Redesigning a minibinder against a putative tail component

The starting design, an 87-residue minibinder, sits against its target, a putative tail component, using a short strand and a set of helices.

Target sequence: MKVTFEDHSSEVLSALDAAIARGLEKCGLVAEGYAKKLCPVDTGNLRNSITHTVTDVNEQAAYVGSNAEYAAYVELGTGVFYPGGRQTPWVYTDAKGNTHLTHGQRAKPYIKPAVADHTPQYQKIIKSELEDK

Starting binder: NFIKFPLKPGFREFMALRMQMKLVRKEAKEALKSGDPDAQEEARKVLANLPYDDKELDEMEEEAFANLFEGAEEEEEEEEEEEEEEQ

Predicted starting complex, target first:
């Protein structure tokens, strides 16, 4: 009796997961590029620290950002320019080794817009990797 | 400081199901052309029991891509944890 149709679940899931990973990798690369363009140049090597990563099948996500110590401070602002921020001055050393006294800085968002402002492009990328042909 | 592109929960499972149903439908249509009466009868049963027709699957796929990422449509951050509060 050869009327039972095949279960393609293993092949389908393997191909699907590979396509999703390719799509997320491309989205991460594109968003990384946007974030680097938006990143303030005068913050030293912050731009060079911007990267992306793609998680495994258990999460299936891309992350874009930076582990640089001050990455969030550039994004959100600090000191007198951030609600609840430090009101007393402090000293920091930039990537060139120069020391600066500061009361804070205004927010200069660069990662959030890179991700949020281009959703149709990211959707097209994923759809392209998942095309039925 | 990292921002996430999370796939909406269930997207993977939906796309896998859709791909499986399309493969089964293709095989059933081939069986209907086979000239084997037993294969033809089984193919008719399979096609009758598939939960969605091609139009329904295409519409669901378009919606799945429109909602591909969490927040892609109008998902607001419901009580989203703001990192600014924990600076």
């Amino acid at each position: 009796m050869k009327v039972t149709f095949e279960d393609h679940s293993s092949e389908v899931l393997s191909a699907l997961d590979a396509a999703i990973a390719r799509g997320l990798e491309k989205c991460g690369l594109v968003a990384e590029g946007y974030a680097k363009k938006l990143c303030p140049v005068d913050t030293g090597n912050l731009r060079n620290s911007i990267t992306h990563t793609v998680t495994d099948v258990n999460e299936q996500a891309a992350y874009v950002g930076s582990n640089a110590e001050y990455a969030a401070y550039v994004e959100l602002g600090t000191g007198v320019f951030y609600p609840g921020g430090r009101q007393t001055p402090w000293v920091y050393t930039d990537a060139k080794g120069n020391t600066h006294l500061t009361h804070g800085q205004r927010a200069k968002p660069y990662i959030k817009p890179a991700v949020a402002d281009h959703t149709p492009q990211y959707q097209k990328i994923i759809k392209s990797e998942l095309e039925d042909k | 400081n990292f921002i996430k592109f999370p796939l909406k929960p269930g997207f993977r499972e939906f796309m896998a199901l859709r791909m499986q149903m399309k493969l089964v439908r293709k095989e059933a249509k081939e069986a209907l052309k086979s000239g084997d009466p037993d294969a033809q009868e089984e193919a008719r049963k399979v096609l009758a029991n598939l939960p969605y027709d091609d139009k329904e699957l295409d519409e669901m796929e378009e919606e799945a891509f429109a909602n591909l990422f969490e927040g892609a449509e109008e998902e607001e951050e419901e009580e989203e944890e703001e990192e600014e509060e924990e600076q």

The structures are predictions, and every statement about binding is inferred from them, with nothing measured.

The binder's N-terminal strand extends the target's sheet, with binder residues 1, 3 and 5 making backbone hydrogen bonds to target Ser66, Val64 and Ala62. The binder's first helix lies along the target from His8 to Leu16, and its third helix covers the target from Tyr122 to Leu130. An acidic tail follows. All mutations are in the binder, and each mutant is built on and compared with the baseline, the best design so far.

1. Phe5→Met/Glu73→Phe is predicted to be advantageous. Met5 keeps the backbone bond to target Ala62 and still meets target Val115 and Tyr122, though it gives up the target's Ala31 and Val64. Glu73 had no stable partner, whereas Phe73 rests against target Val115 and Ala116. Covering that nonpolar patch plausibly helps, but the two mutations cannot be credited separately. Both enter the baseline.

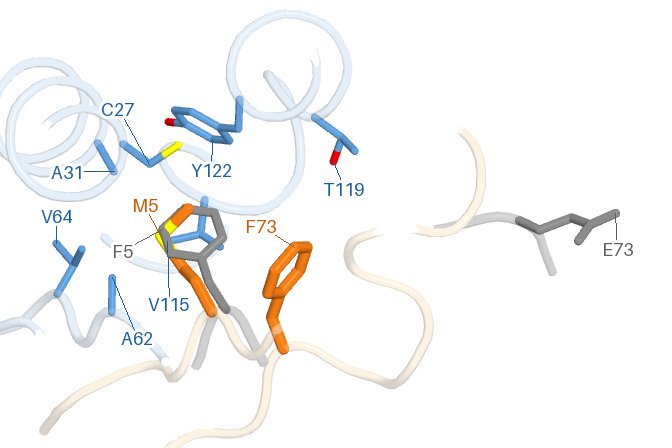
Phe5→Met/Glu73→Phe near target Ala62, Val115 and Tyr122, with old side chains in gray, new ones in orange and target residues in blue. Dashes in these pictures mark polar contacts in a single prediction; a bond that most other predictions lack is treated as absent in the text.

2. Leu7→Phe/Val24→Ile/Glu75→Arg is predicted to be tolerated, with no real gain. Phe7 reaches beyond target Ile20 to Leu24 and Ile126, but loses the backbone bond that Leu7 made to target Gln60. Ile24, like the valine, only grazes target Phe5. Arg75 removes a like-charge approach to the target's own Glu75 and lies against target Leu76. The baseline stands.

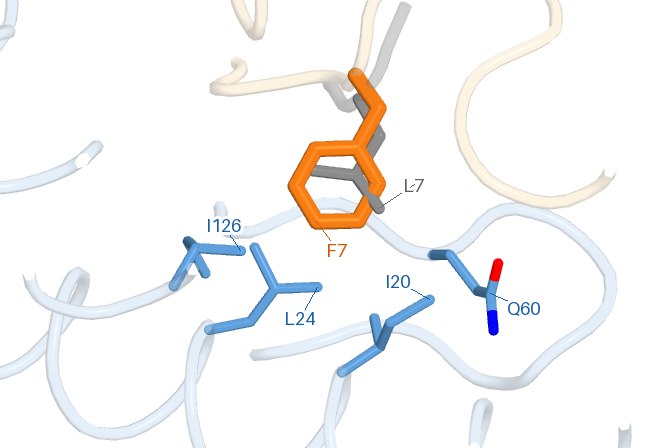
Leu7→Phe among target Ile20, Leu24, Gln60 and Ile126.

3. For Glu42→Asn/Glu75→Leu, the prediction is again a tolerated change. Asn42 turns a glancing contact into a hydrogen bond with the backbone of target Val3, and Leu75 just brushes target Leu76. Neither is kept. Removing the charge at binder position 75 has now twice brought no net benefit, suggesting that the repulsion costs little.

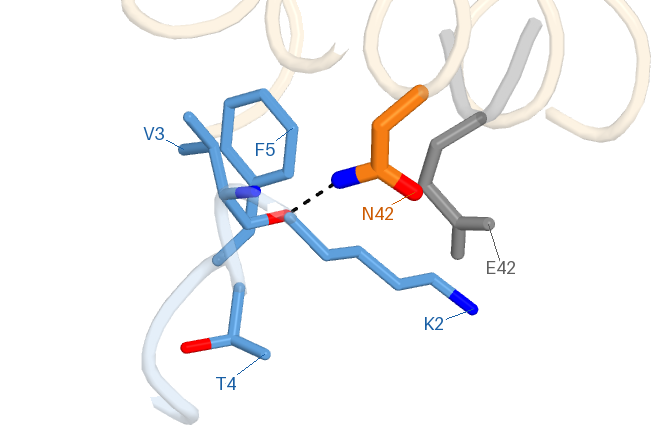
Glu42→Asn beside target Val3 and Phe5.

4. Phe2→Trp/Ala43→Tyr is predicted to be tolerated and leaves the baseline in place. Trp2 covers the same surface as the phenylalanine, target Thr51 and Tyr63 through Asn67, and adds a hydrogen bond to target Asn67. Tyr43 reaches target Val3 and Phe5, where alanine had no steady contact. Losses elsewhere, including the salt bridge from binder Glu62 to target Lys127, may offset these additions.

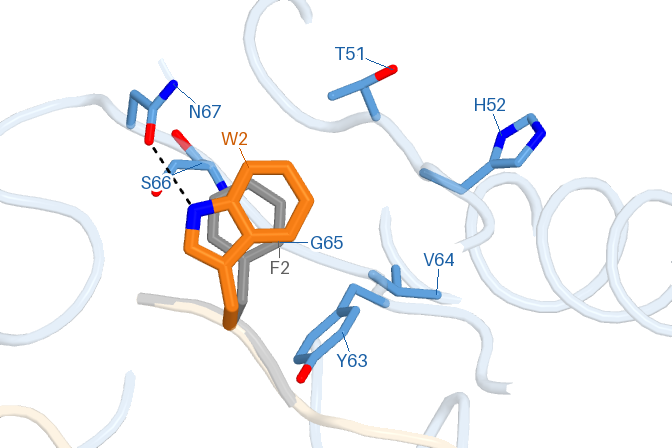
Phe2→Trp against target Thr51, Tyr63 and Asn67.

5. The mutant Glu27→Leu/Glu83→Lys/Glu84→Leu is predicted to be tolerated. Leu27 trades a hydrogen bond with target His8 for nonpolar contact with target Phe5. Leu84 leaves target Trp90 for Tyr73, Leu76, Thr78 and Tyr82, while position 83 still only skims target Tyr73. The tail finds a new resting place without an overall gain, and the mutant is set aside.

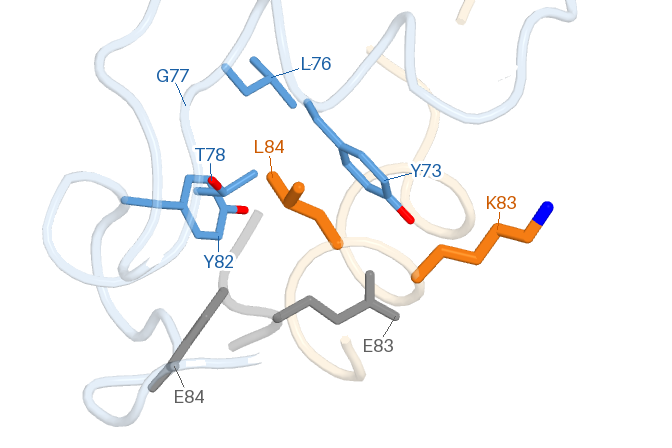
Glu84→Leu/Glu83→Lys near target Tyr73, Leu76, Thr78 and Tyr82, with the old binder laid onto the new pose.

6. Lys4→Ser/Gln87→Glu is predicted to be tolerated, though it is not adopted. Lys4 lay across target Glu59, Ala61 and Tyr63 and formed a salt bridge with the glutamate; serine keeps only the tyrosine contact. Position 87 has no steady partner in either form. The salt bridge seems dispensable, perhaps because the strand's backbone pairing survives.

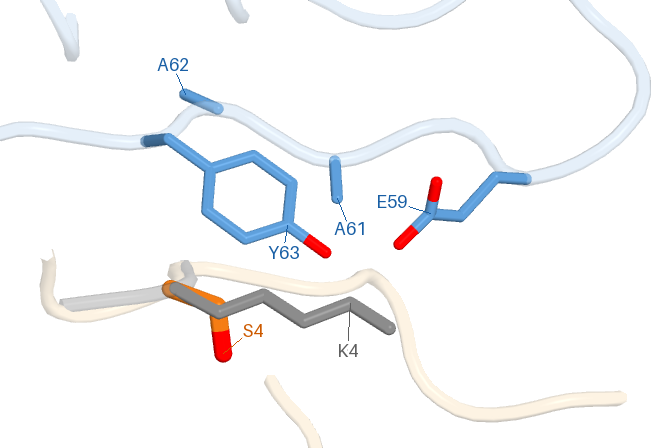
Lys4→Ser facing target Glu59, Ala61 and Tyr63.

7. Arg12→Met/Glu27→Met/Glu62→Trp is predicted to be severely damaging and is discarded. Met12 loses the salt bridge to target Asp17 and lies against target Ile20 and Ile126. Met27 replaces the hydrogen bond to target His8 with packing against target Phe5, His8 and Val12. Trp62 loses the bridge to target Lys127 and finds no stable partner, and binder Leu7 lets go of the backbone of target Gln60. Shedding these polar links together may be the trouble, but all except the Asp17 bridge have been lost in tolerated mutants, so no single cause is established.

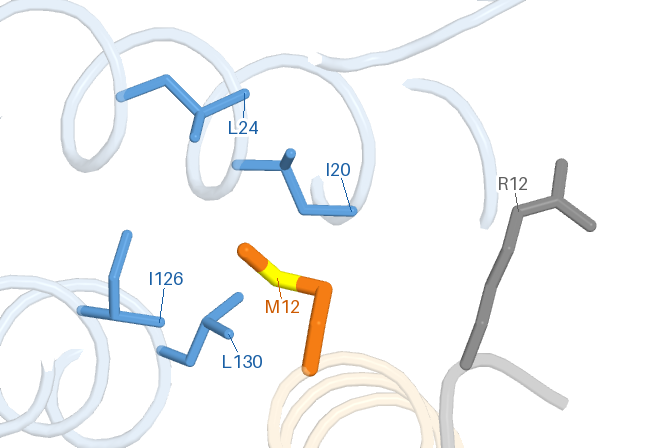
Arg12→Met near target Ile20, Leu24, Ile126 and Leu130, with the old binder laid onto the new pose.

8. With Ala16→Ser/Ala66→Val/Glu85→Asp, the predicted result is a tolerated mutant and an unchanged baseline. Ser16 only grazes target Leu13, against which the alanine sat. Val66 keeps a faint contact with target Gln123 but loses the backbone hydrogen bond to it, and position 85 stays unengaged. New contacts, such as binder Phe69 with target Leu24, may compensate.

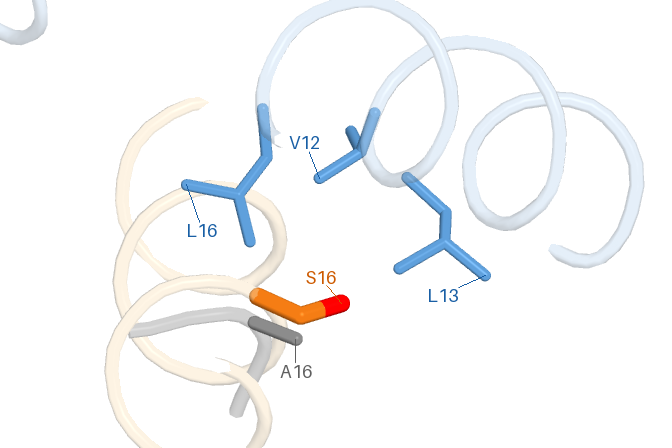
Ala16→Ser next to target Val12, Leu13 and Leu16.

9. Phe2→Trp/Ala16→Gln/Glu81→Arg is predicted to be tolerated. Trp2 again bonds to target Asn67, Gln16 preserves the contact with target Leu13, and Arg81 brings a previously free position against target Tyr73, Thr78 and Tyr82. Binder Glu62 again loses its salt bridge. Tryptophan at position 2 has now appeared in two mutants without a net gain, so phenylalanine appears sufficient, and nothing is carried forward.

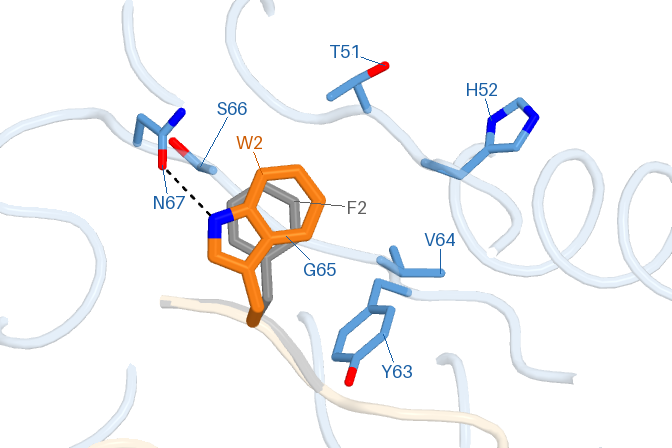
Phe2→Trp beside target Tyr63, Ser66 and Asn67.

10. Asp38→Phe/Glu84→Phe is also predicted to be tolerated. Asp38 brushed target Met1 and Glu84 lay against target Trp90, but neither phenylalanine settles on the target. An aromatic ring presumably offers little unless it is held against a matching surface. The baseline is retained.

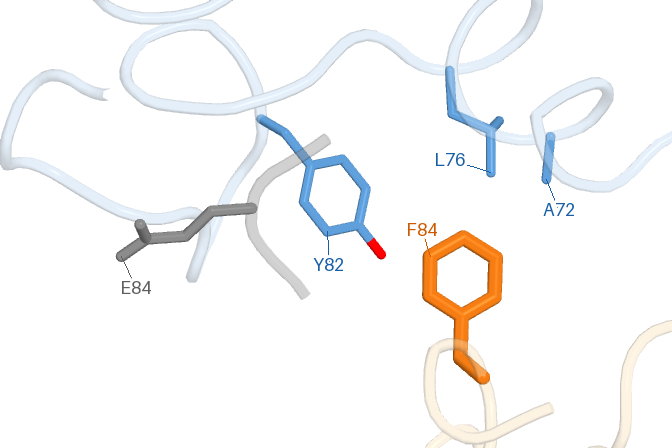
Glu84→Phe with target Ala72, Leu76 and Tyr82, the old binder laid onto the new pose.

11. The pair Gln20→Asn/Glu86→Leu is predicted to be tolerated and is not kept. Gln20 lay against target His8 and hydrogen-bonded to its backbone. Asparagine, shorter by a methylene, makes only light contact with target Phe5, His8, Ser9 and Val12. Position 86 remains free. That hydrogen bond appears to contribute little.

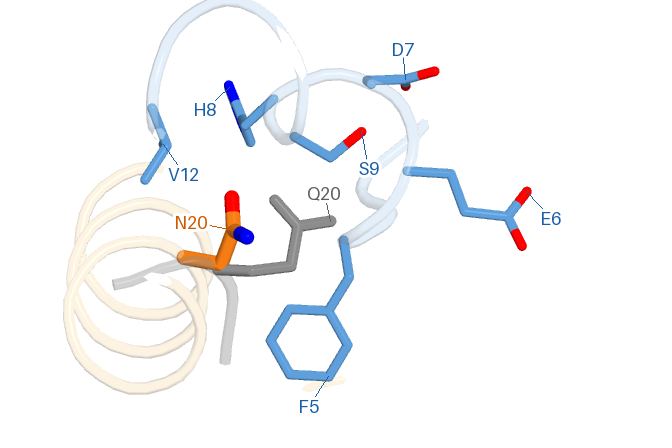
Gln20→Asn near target Phe5, His8, Ser9 and Val12.

12. Leu23→Glu/Glu84→Asp is predicted to be tolerated, so the baseline holds. Position 23 loses target His8 and position 84 loses target Trp90, while binder Gln20 and Glu27 also give up contacts with the histidine. That so much can go without consequence suggests that these are peripheral parts of the interface.

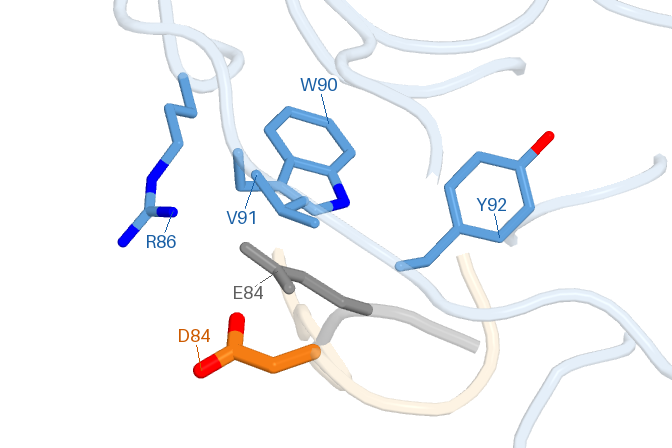
Glu84→Asp with target Arg86, Trp90 and Tyr92.

13. Phe69→Tyr/Phe73→Tyr/Glu85→Leu is predicted to be damaging. Tyr69 keeps target Tyr122 but loses Gln123, and Tyr73 no longer holds target Val115 and Ala116. Position 85 has no steady contact before or after. A hydroxyl is costly to bury without a hydrogen-bonding partner, which could explain the retreat from this largely nonpolar surface, although neither tyrosine is tested alone. The baseline keeps both phenylalanines.

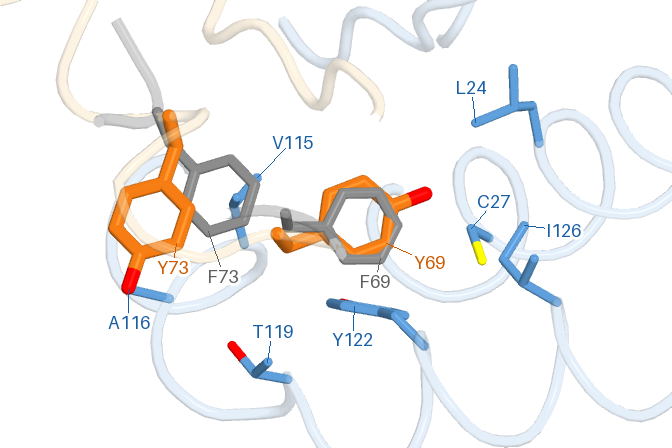
Phe69→Tyr/Phe73→Tyr by target Val115, Ala116, Thr119 and Tyr122.

14. Glu61→Tyr/Phe65→Ile is predicted to be advantageous. Glu61 had no stable contact, whereas Tyr61 lies along target Lys127 and Glu131 and hydrogen-bonds to the glutamate. Ile65 keeps target Lys127 and the backbone bond to target Gln123 but releases target Ile126 and Leu130, the latter now met by binder Met15. Tyrosine plausibly suits this spot because its ring can cover the aliphatic stems of charged residues while its hydroxyl has a partner. The pair, whose contributions are not separated, joins the baseline.

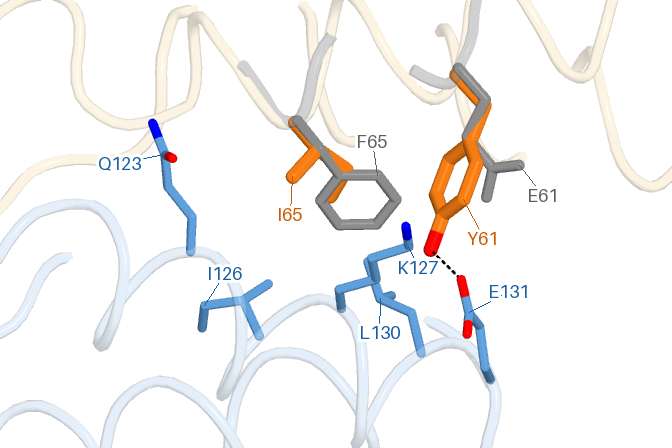
Phe65→Ile/Glu61→Tyr along target Gln123, Ile126, Lys127, Leu130 and Glu131.

15. Leu7→Ile/Arg12→Met/Glu27→Arg is predicted to be tolerated and is not carried forward. Ile7 keeps target Leu24 and the backbone bond to target Gln60 but loses target Ile20. Met12 exchanges the salt bridge with target Asp17 for contact with target Leu16 and Ile20. Arg27 loses the hydrogen bond to target His8 and only skims that region. Met12 is therefore acceptable on this baseline, which shifts suspicion in mutant 7 toward Trp62 or the particular combination.

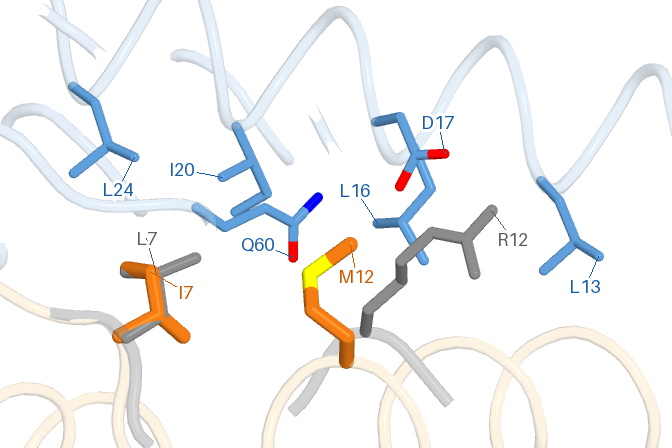
Arg12→Met/Leu7→Ile near target Leu16, Asp17, Ile20, Leu24 and Gln60.

16. Asn1→Ser/Met19→Leu/Glu79→Val is predicted to be advantageous, and all three mutations are kept. Ser1 preserves the backbone bond to target Ser66 and the contacts with target Ala71 and Ala72. Leu19 meets target Val12 as methionine did, and Val79 just grazes target Leu76, where the glutamate had no steady partner. These nearly unchanged contacts do not explain the gain.

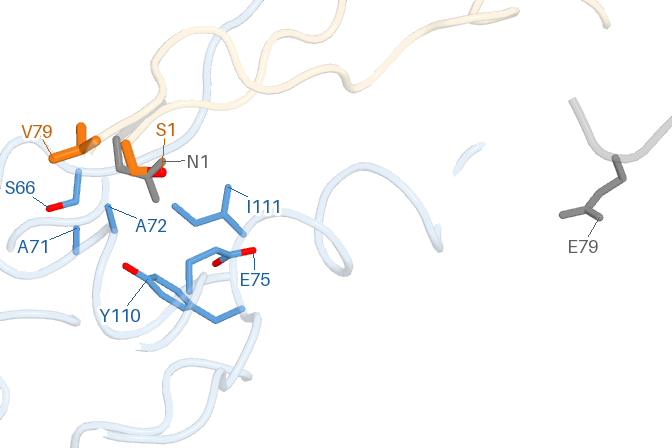
Asn1→Ser/Glu79→Val near target Ser66, Ala71, Ala72 and Glu75.

The best design is mutant 16, which carries Asn1→Ser/Phe5→Met/Met19→Leu/Glu61→Tyr/Phe65→Ile/Glu73→Phe/Glu79→Val. It is predicted to be far better than the starting design, and its interface is modelled with confidence.

Final binder: SFIKMPLKPGFREFMALRLQMKLVRKEAKEALKSGDPDAQEEARKVLANLPYDDKELDEMYEEAIANLFEGAFEEEEEVEEEEEEEQ

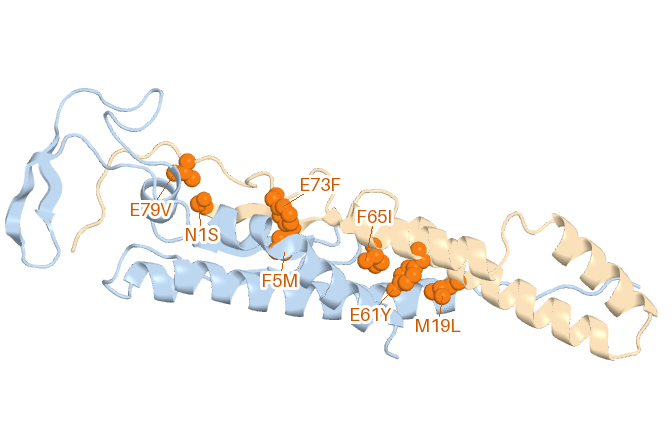
The final complex, with the target in pale blue, the binder in pale orange and side chains that differ from the start as orange spheres.

For this target, the predictions favor a binder strand paired with target Ala62, Val64 and Ser66, with an aromatic ring at binder position 2 and hydrophobic side chains at 3 and 5. Nonpolar binder residues at 7, 15 and 19 cover target Val12, Leu16, Ile20 and Leu24. Along the target surface from Val115 to Glu131, the favored binder has phenylalanines at 69 and 73, and tyrosine at 61 paired with isoleucine at 65. Ser1, Leu19 and Val79 are favored as a set, for reasons that remain unclear.

The predictions argue against tyrosines at binder positions 69 and 73 together, and against combining Trp62 with Met12 and Met27. Individual salt bridges, the contacts around target His8 and the far end of the binder's tail appear forgiving, and extra contacts there are not expected to improve binding by themselves.